# Mutating a helical minibinder against a Marchantia polymorpha protein

The target was the Maintenance of Photosystem II under High light 2 C-terminal domain-containing protein from Marchantia polymorpha, and the starting design was a 64-residue minibinder. All structures and binding effects described here were computed, not measured.

Target sequence: MPRFCLRLVSAAESIQKAVYELSKAGQALDSSDFSTASAVLGCNAWIVDVKAALSTVSKSAEEQNEADSFGTALASLQTAVSAKDTEGSKSAFVASASTLEKWSSLTGFSEQIKGL

Starting design: MSSRSAGSSAAQREAWEALARIQSELREQVTEALERGGGPEEAEMLERFRRQEREFLRLLEANL

The binder lay against a largely helical surface using its second and third helices. On helix 2, A15, W16, L19, I22 and L26 covered a mostly hydrophobic stretch including target I15, V19, F93, A97 and L100, while R21 formed a salt bridge with target E101. On helix 3, F49, Q52, F56 and L59 ran along target Q16, Y20 and S23, and R48 paired with target E13.

Each trial was built on, and compared with, the incumbent, the best design so far. Mutated positions always belong to the binder.

## Trial 1: E42F and E53P

Together, E42F and E53P were expected to reduce affinity sharply. In helix 3, E42 had rested on target M1 and E53 had grazed target Q16. The variant could not be placed reliably, so its contacts were unknown. Proline lacks a backbone amide hydrogen and may have disrupted the helix.

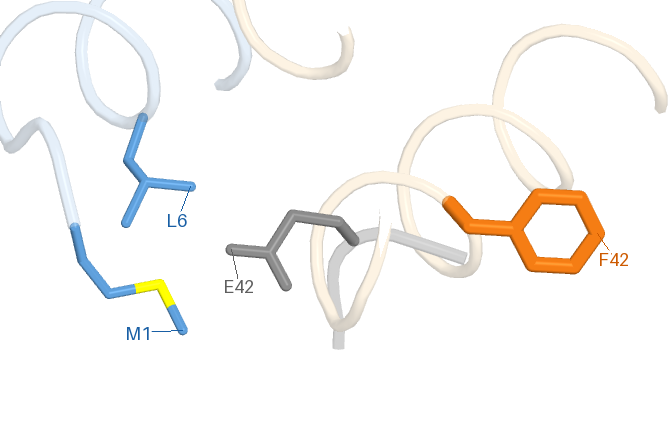
E42F near target M1 and L6, with the variant laid onto the earlier pose (old side chain gray, new orange, target residues blue). The close-ups each come from a single predicted structure, whose polar contacts are dashed; a bond that most other predictions lack is treated as absent in the text.

## Trial 2: A18V and E55D

A large drop in affinity was predicted for A18V with E55D. V18 met target A97 and E101, as alanine had. The shorter D55 still touched target Y20 but lost its hydrogen bond. Valine and aspartate also favor helices less than the residues they replaced, which may have contributed.

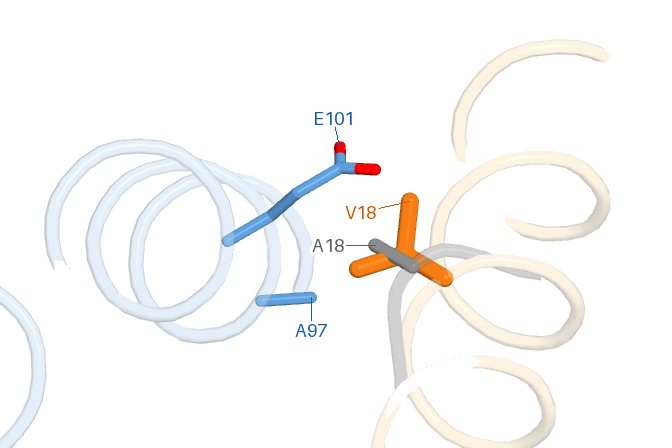
A18V beside target A97 and E101.

## Trial 3: A15E and E25Q

A15E and E25Q were expected to reduce affinity. E15 kept alanine's contacts with target F93 and V94 and reached A97, but binder L19 lost target F93. A carboxylate plausibly suited this nonpolar patch poorly. Position 25 remained marginal, brushing target F109 and Q112 instead of S104 and S110.

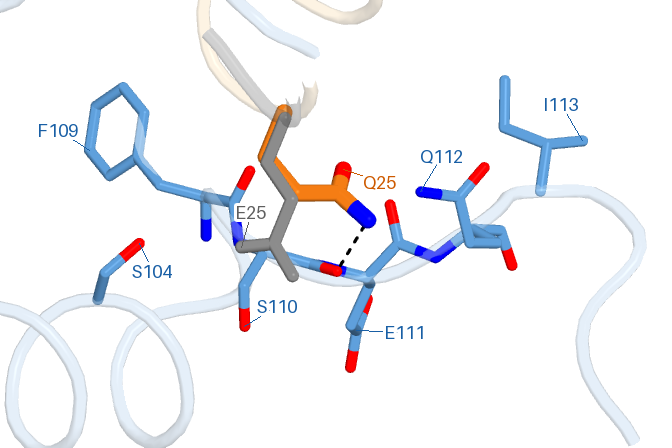
E25Q near target S104, F109, S110 and Q112.

## Trial 4: V30L, R48H, F49Y and F56W

With V30L, R48H, F49Y and F56W, modelled affinity fell steeply. L30 reached target V9, but H48 gave up the salt bridge to target E13, and Y49 lost the backbone hydrogen bond to target Q16. W56 kept target Y20 while leaving V19 and S23. Helix 3 probably fitted less closely, though no one mutation could be blamed.

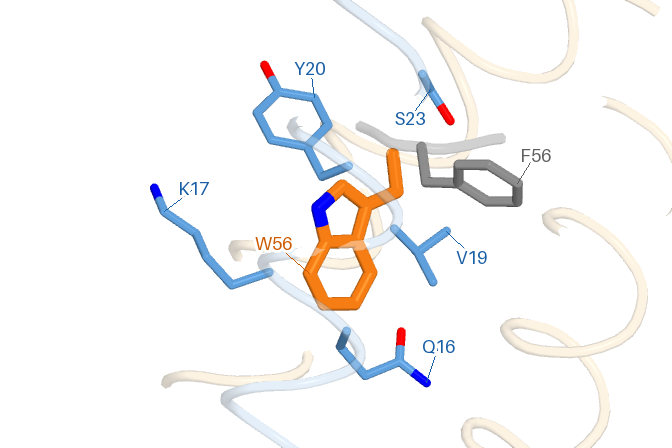
F56W with target V19, Y20 and S23.

## Trial 5: E25R, A33V, L59I and N63Q

The combination of E25R, A33V, L59I and N63Q was expected to enhance affinity, and became the incumbent. Where glutamate had hardly engaged, R25 formed a salt bridge with target E101 and a hydrogen bond with S104. V33 extended to target C5 and I113. I59 added target Q27 to leucine's contacts, and Q63 stayed on that same residue. Complementary charge and fuller packing were both plausible contributors.

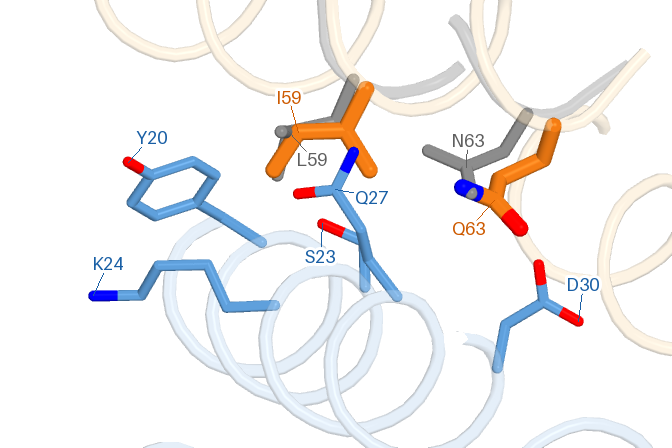
L59I and N63Q along target Y20, S23, K24 and Q27.

## Trial 6: G37A and E42A

Predicted affinity rose with G37A and E42A, and both were carried forward. Neither position had held a steady contact in the incumbent. Now A37 rested on target M1 and A42 skimmed it. Nearby, binder V33 gained target L116 and E32 gained I113, although Q23 lost its hydrogen bond to target Q16. Alanine may have steadied the end of helix 2 while offering a small nonpolar surface.

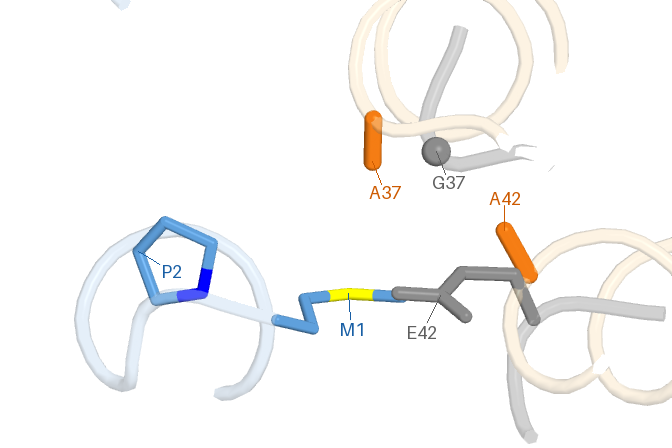
G37A and E42A near target M1 and P2.

## Trial 7: Q12R and I22V

Q12R with I22V left expected affinity about the same, and the incumbent stayed. R12 traded packing on target K90 for a salt bridge with D30. The smaller V22 retained target V19, L100 and E101 and added S104. The new charge pair may have been too exposed to matter, or the two effects may have cancelled.

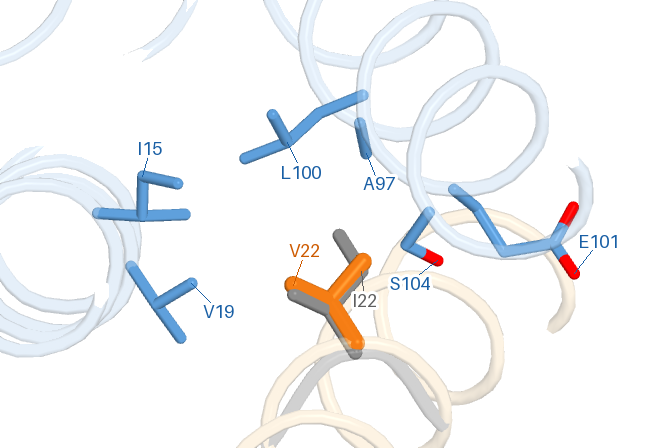
I22V among target V19, L100, E101 and S104.

## Trial 8: W16E, L26Y, F49Q and F56L

W16E, L26Y, F49Q and F56L were expected to reduce affinity greatly. W16 had spanned target S23, G26, Q27 and F93, whereas E16 reached only F93. Q49 hydrogen-bonded to target Q16 but no longer covered A12 and E13, and L56 held only target Y20. Y26 gained target F109, S110 and a hydrogen bond to S104, apparently too little to offset the lost aromatic packing.

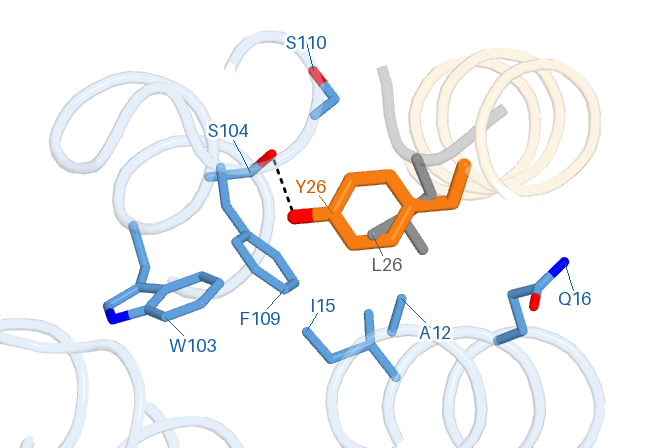
L26Y with target A12, I15, Q16, S104 and F109.

## Trial 9: V33T, R36Q, F49Y and E55L

Affinity was predicted to decline with V33T, R36Q, F49Y and E55L. The polar T33 kept target I113 but lost C5, V9 and L116, and Q36 lacked arginine's hydrogen bond to the target I113 backbone. Y49 withdrew from target A12 and E13, while L55 remained on Y20. A looser hold near the target's termini was one likely cause.

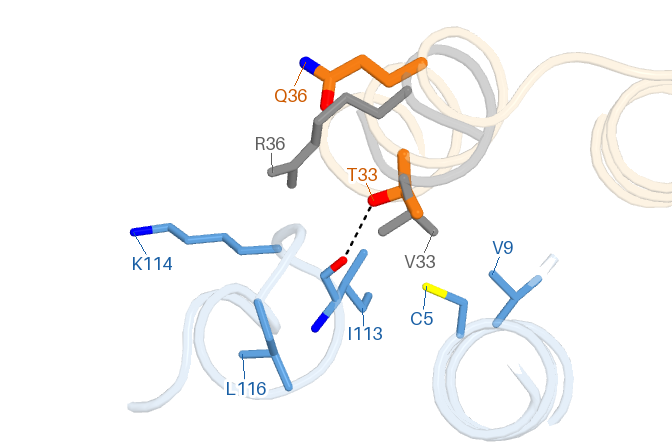
V33T and R36Q near target C5, V9, I113 and L116.

## Trial 10: A37V and F49M

No clear change in affinity was expected from A37V and F49M, so neither was kept. V37 touched target C5 as well as M1. M49 reproduced phenylalanine's contacts with target A12, E13 and Q16, suggesting that nonpolar coverage mattered more here than an aromatic ring.

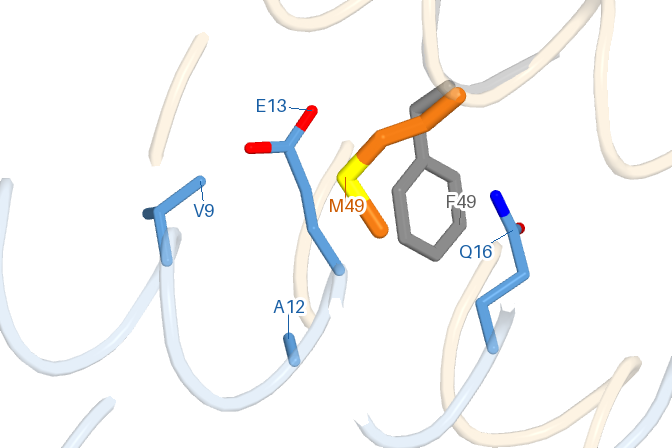
F49M against target A12, E13 and Q16.

## Trial 11: Q12M and M45W

For Q12M and M45W, modelled affinity was essentially unchanged. M12 added target F93 to K90, and W45 spread beyond target L6 and V9 to S10 and E13, while binder A37 lost target M1. Both sites seemed tolerant, but the broader coverage did not displace the incumbent.

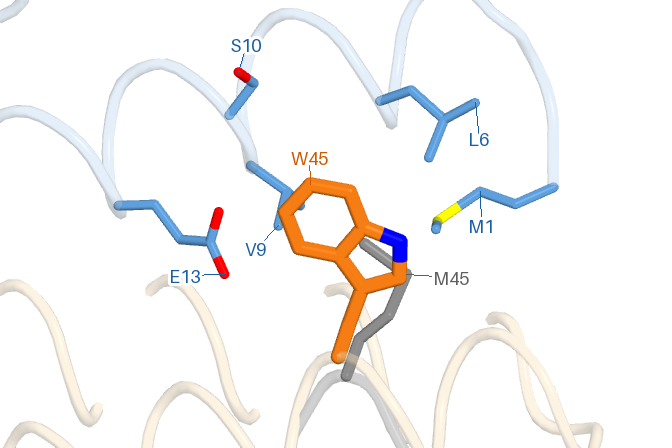
M45W over target L6, V9, S10 and E13.

## Trial 12: R25H, L34F, R48M and Q52N

A steep loss of affinity was expected from R25H, L34F, R48M and Q52N. H25 touched target S110 but lost the bonds to E101 and S104, and M48 could not pair with target E13. F34 left target M1 and V9, and the shorter N52 kept target Q16 but not Y20. Losing charge pairing and packing together probably explained the severity.

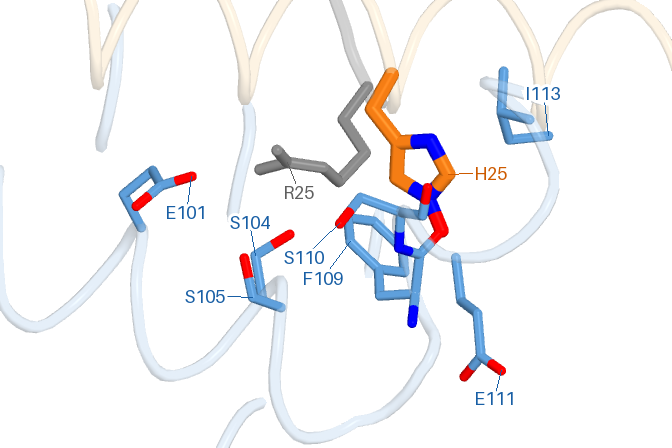
R25H near target E101, S104, S105 and S110.

## Trial 13: A18V and R36M

The pair A18V and R36M was expected to reduce affinity. V18 again matched alanine's contacts, but binder R21 packed less against target E101 and R25 lost its hydrogen bond to target S104. The branched valine may have disturbed these neighbors. M36 also lacked a side-chain donor for the target I113 backbone, an equally plausible cause.

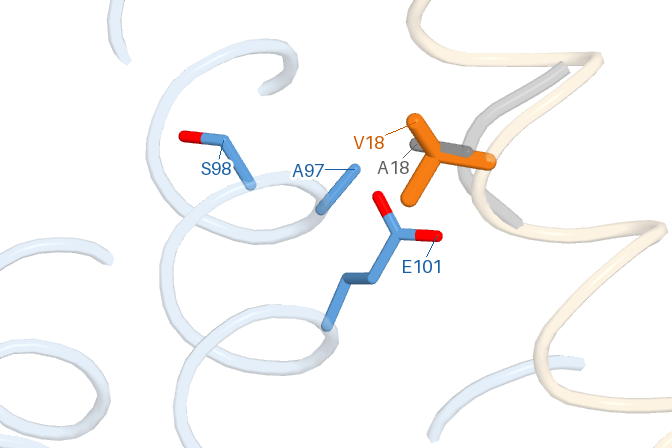
A18V beside target A97, S98 and E101.

## Trial 14: A18E, V33I, E41N and M45Y

Predicted affinity held level with A18E, V33I, E41N and M45Y, and the incumbent stood. E18 hydrogen-bonded to the target S98 backbone but sat near the like-charged E101. I33 added target L8 to valine's contacts, Y45 exchanged target V9 for M1, and N41 lost a faint contact with that methionine. Gains and costs may have balanced.

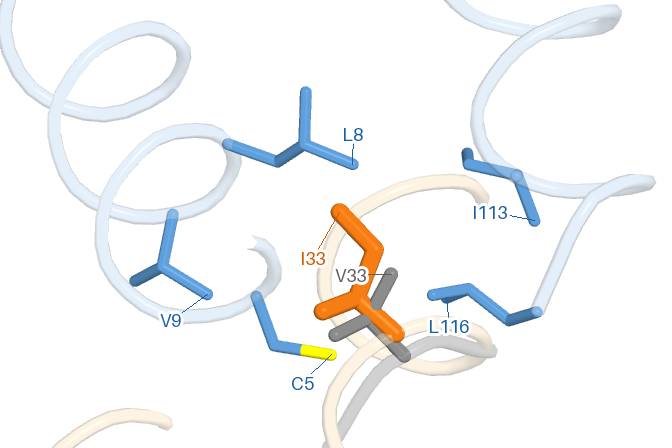
V33I among target C5, L8, V9, I113 and L116.

## Trial 15: Q23H and A37G

Q23H and A37G lowered the expected affinity. H23 added a hydrogen bond to target Q16, which glutamine had only packed against. However, G37 lost target M1, and binder R25 lost its salt bridge with target E101. The result was consistent with a benefit from alanine at 37, without isolating it.

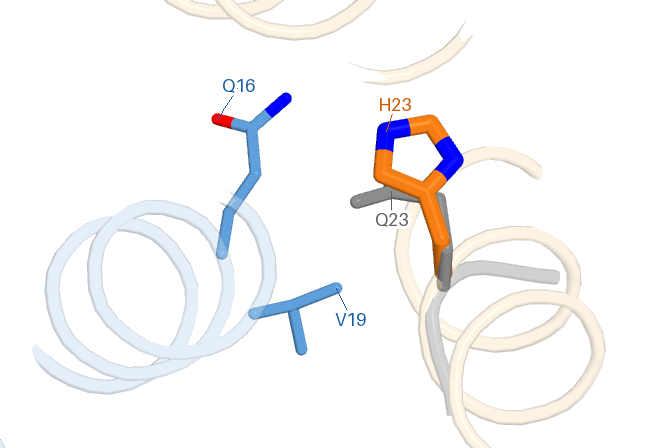
Q23H near target Q16 and V19.

## Trial 16: Q12R, M45F, F56Y and Q63N

Weaker binding was predicted for Q12R, M45F, F56Y and Q63N. R12 again paired with target D30, and F45 added target M1 to L6 and V9. Y56 moved off target V19 and S23 toward Q16 and K17, and the shorter N63 only grazed target Q27. Since Q12R and aromatics at 45 had appeared in neutral variants, positions 56 and 63 were likelier causes.

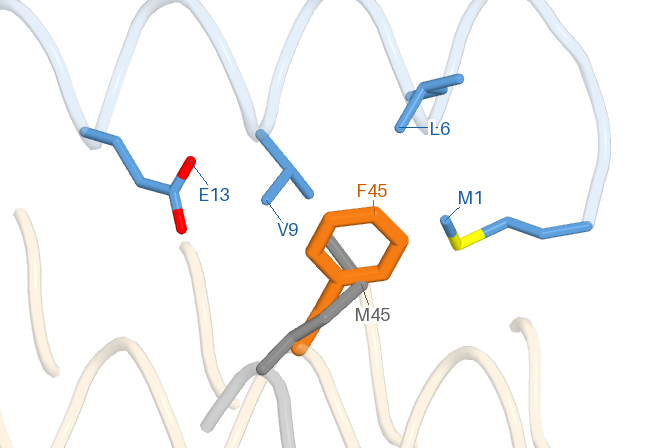
M45F with target M1, L6 and V9.

## Trial 17: L26Y, Q29S, V33M and E55L

Combining L26Y, Q29S, V33M and E55L was expected to reduce affinity. Y26 left target A12 and Q16 and hydrogen-bonded to S104, while binder R25 lost its own bond to that serine, suggesting competition. S29 traded target F109 for S110 and K114, M33 lost target C5, and L55 stayed on target Y20.

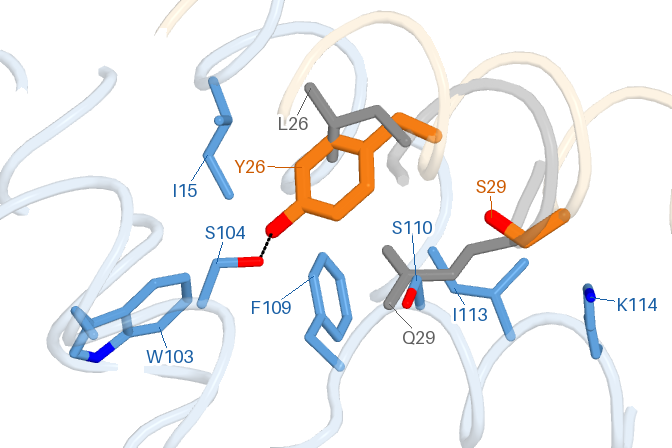
L26Y and Q29S near target I15, S104, F109, S110 and I113.

## Trial 18: S3R and E41Q

S3R and E41Q made no appreciable difference to predicted affinity and were not adopted. Position 3, in helix 1, had no lasting target contact with either side chain. Q41 brushed target M1 and L6, little more than glutamate had. Both probably lay too far out to matter.

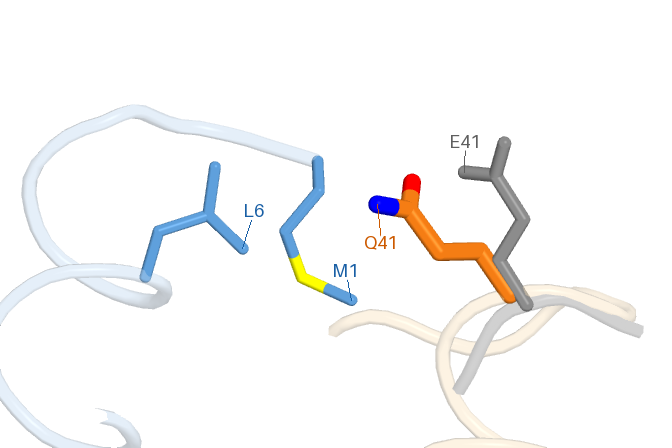
E41Q near target M1 and L6.

## The final design and what the target wants

The best design came from trial 6 and carried E25R, A33V, G37A, E42A, L59I and N63Q. Its interface was modelled with confidence, and it was expected to enhance affinity greatly over the start.

Final design: MSSRSAGSSAAQREAWEALARIQSRLREQVTEVLERAGGPEAAEMLERFRRQEREFLRILEAQL

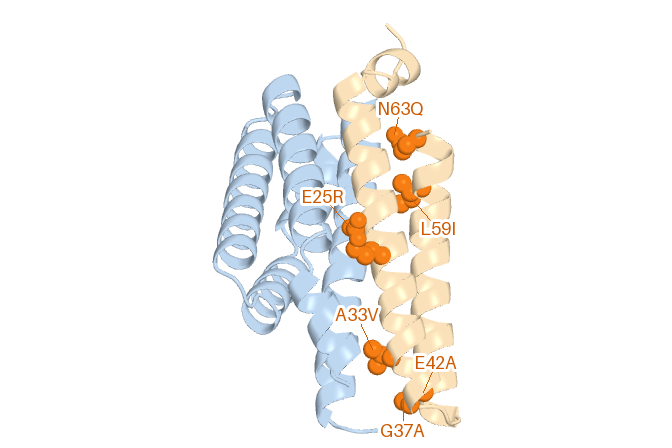
The final complex, with the target pale blue, the binder pale orange and side chains that differ from the start as orange spheres.

Because mutations came in groups, preferences at single positions remained inferences. The predictions favored a nonpolar core of binder A15, W16, L19, I22 and L26 against target I15, V19, F93 and L100. On helix 3 they favored phenylalanine at 56, since every replacement lost target V19 and S23, and phenylalanine or methionine at 49, covering target A12 and E13. Near the target's termini, they favored valine or isoleucine at 33, leucine at 34, and alanine or valine at 37.

Around that core, the predictions favored arginines: binder R21 and R25 for target E101, R48 for target E13, and R36 for the target I113 backbone. Positions 3, 12, 41 and 45 appeared permissive, with extra contacts at 12 and 45 bringing no clear gain.

The predictions disfavored variants with proline within helix 3, glutamate at 15 or 16, valine at 18, tyrosine at 26 or 49, aspartate or leucine at 55, glycine restored at 37, or a replacement for R25, R36 or R48.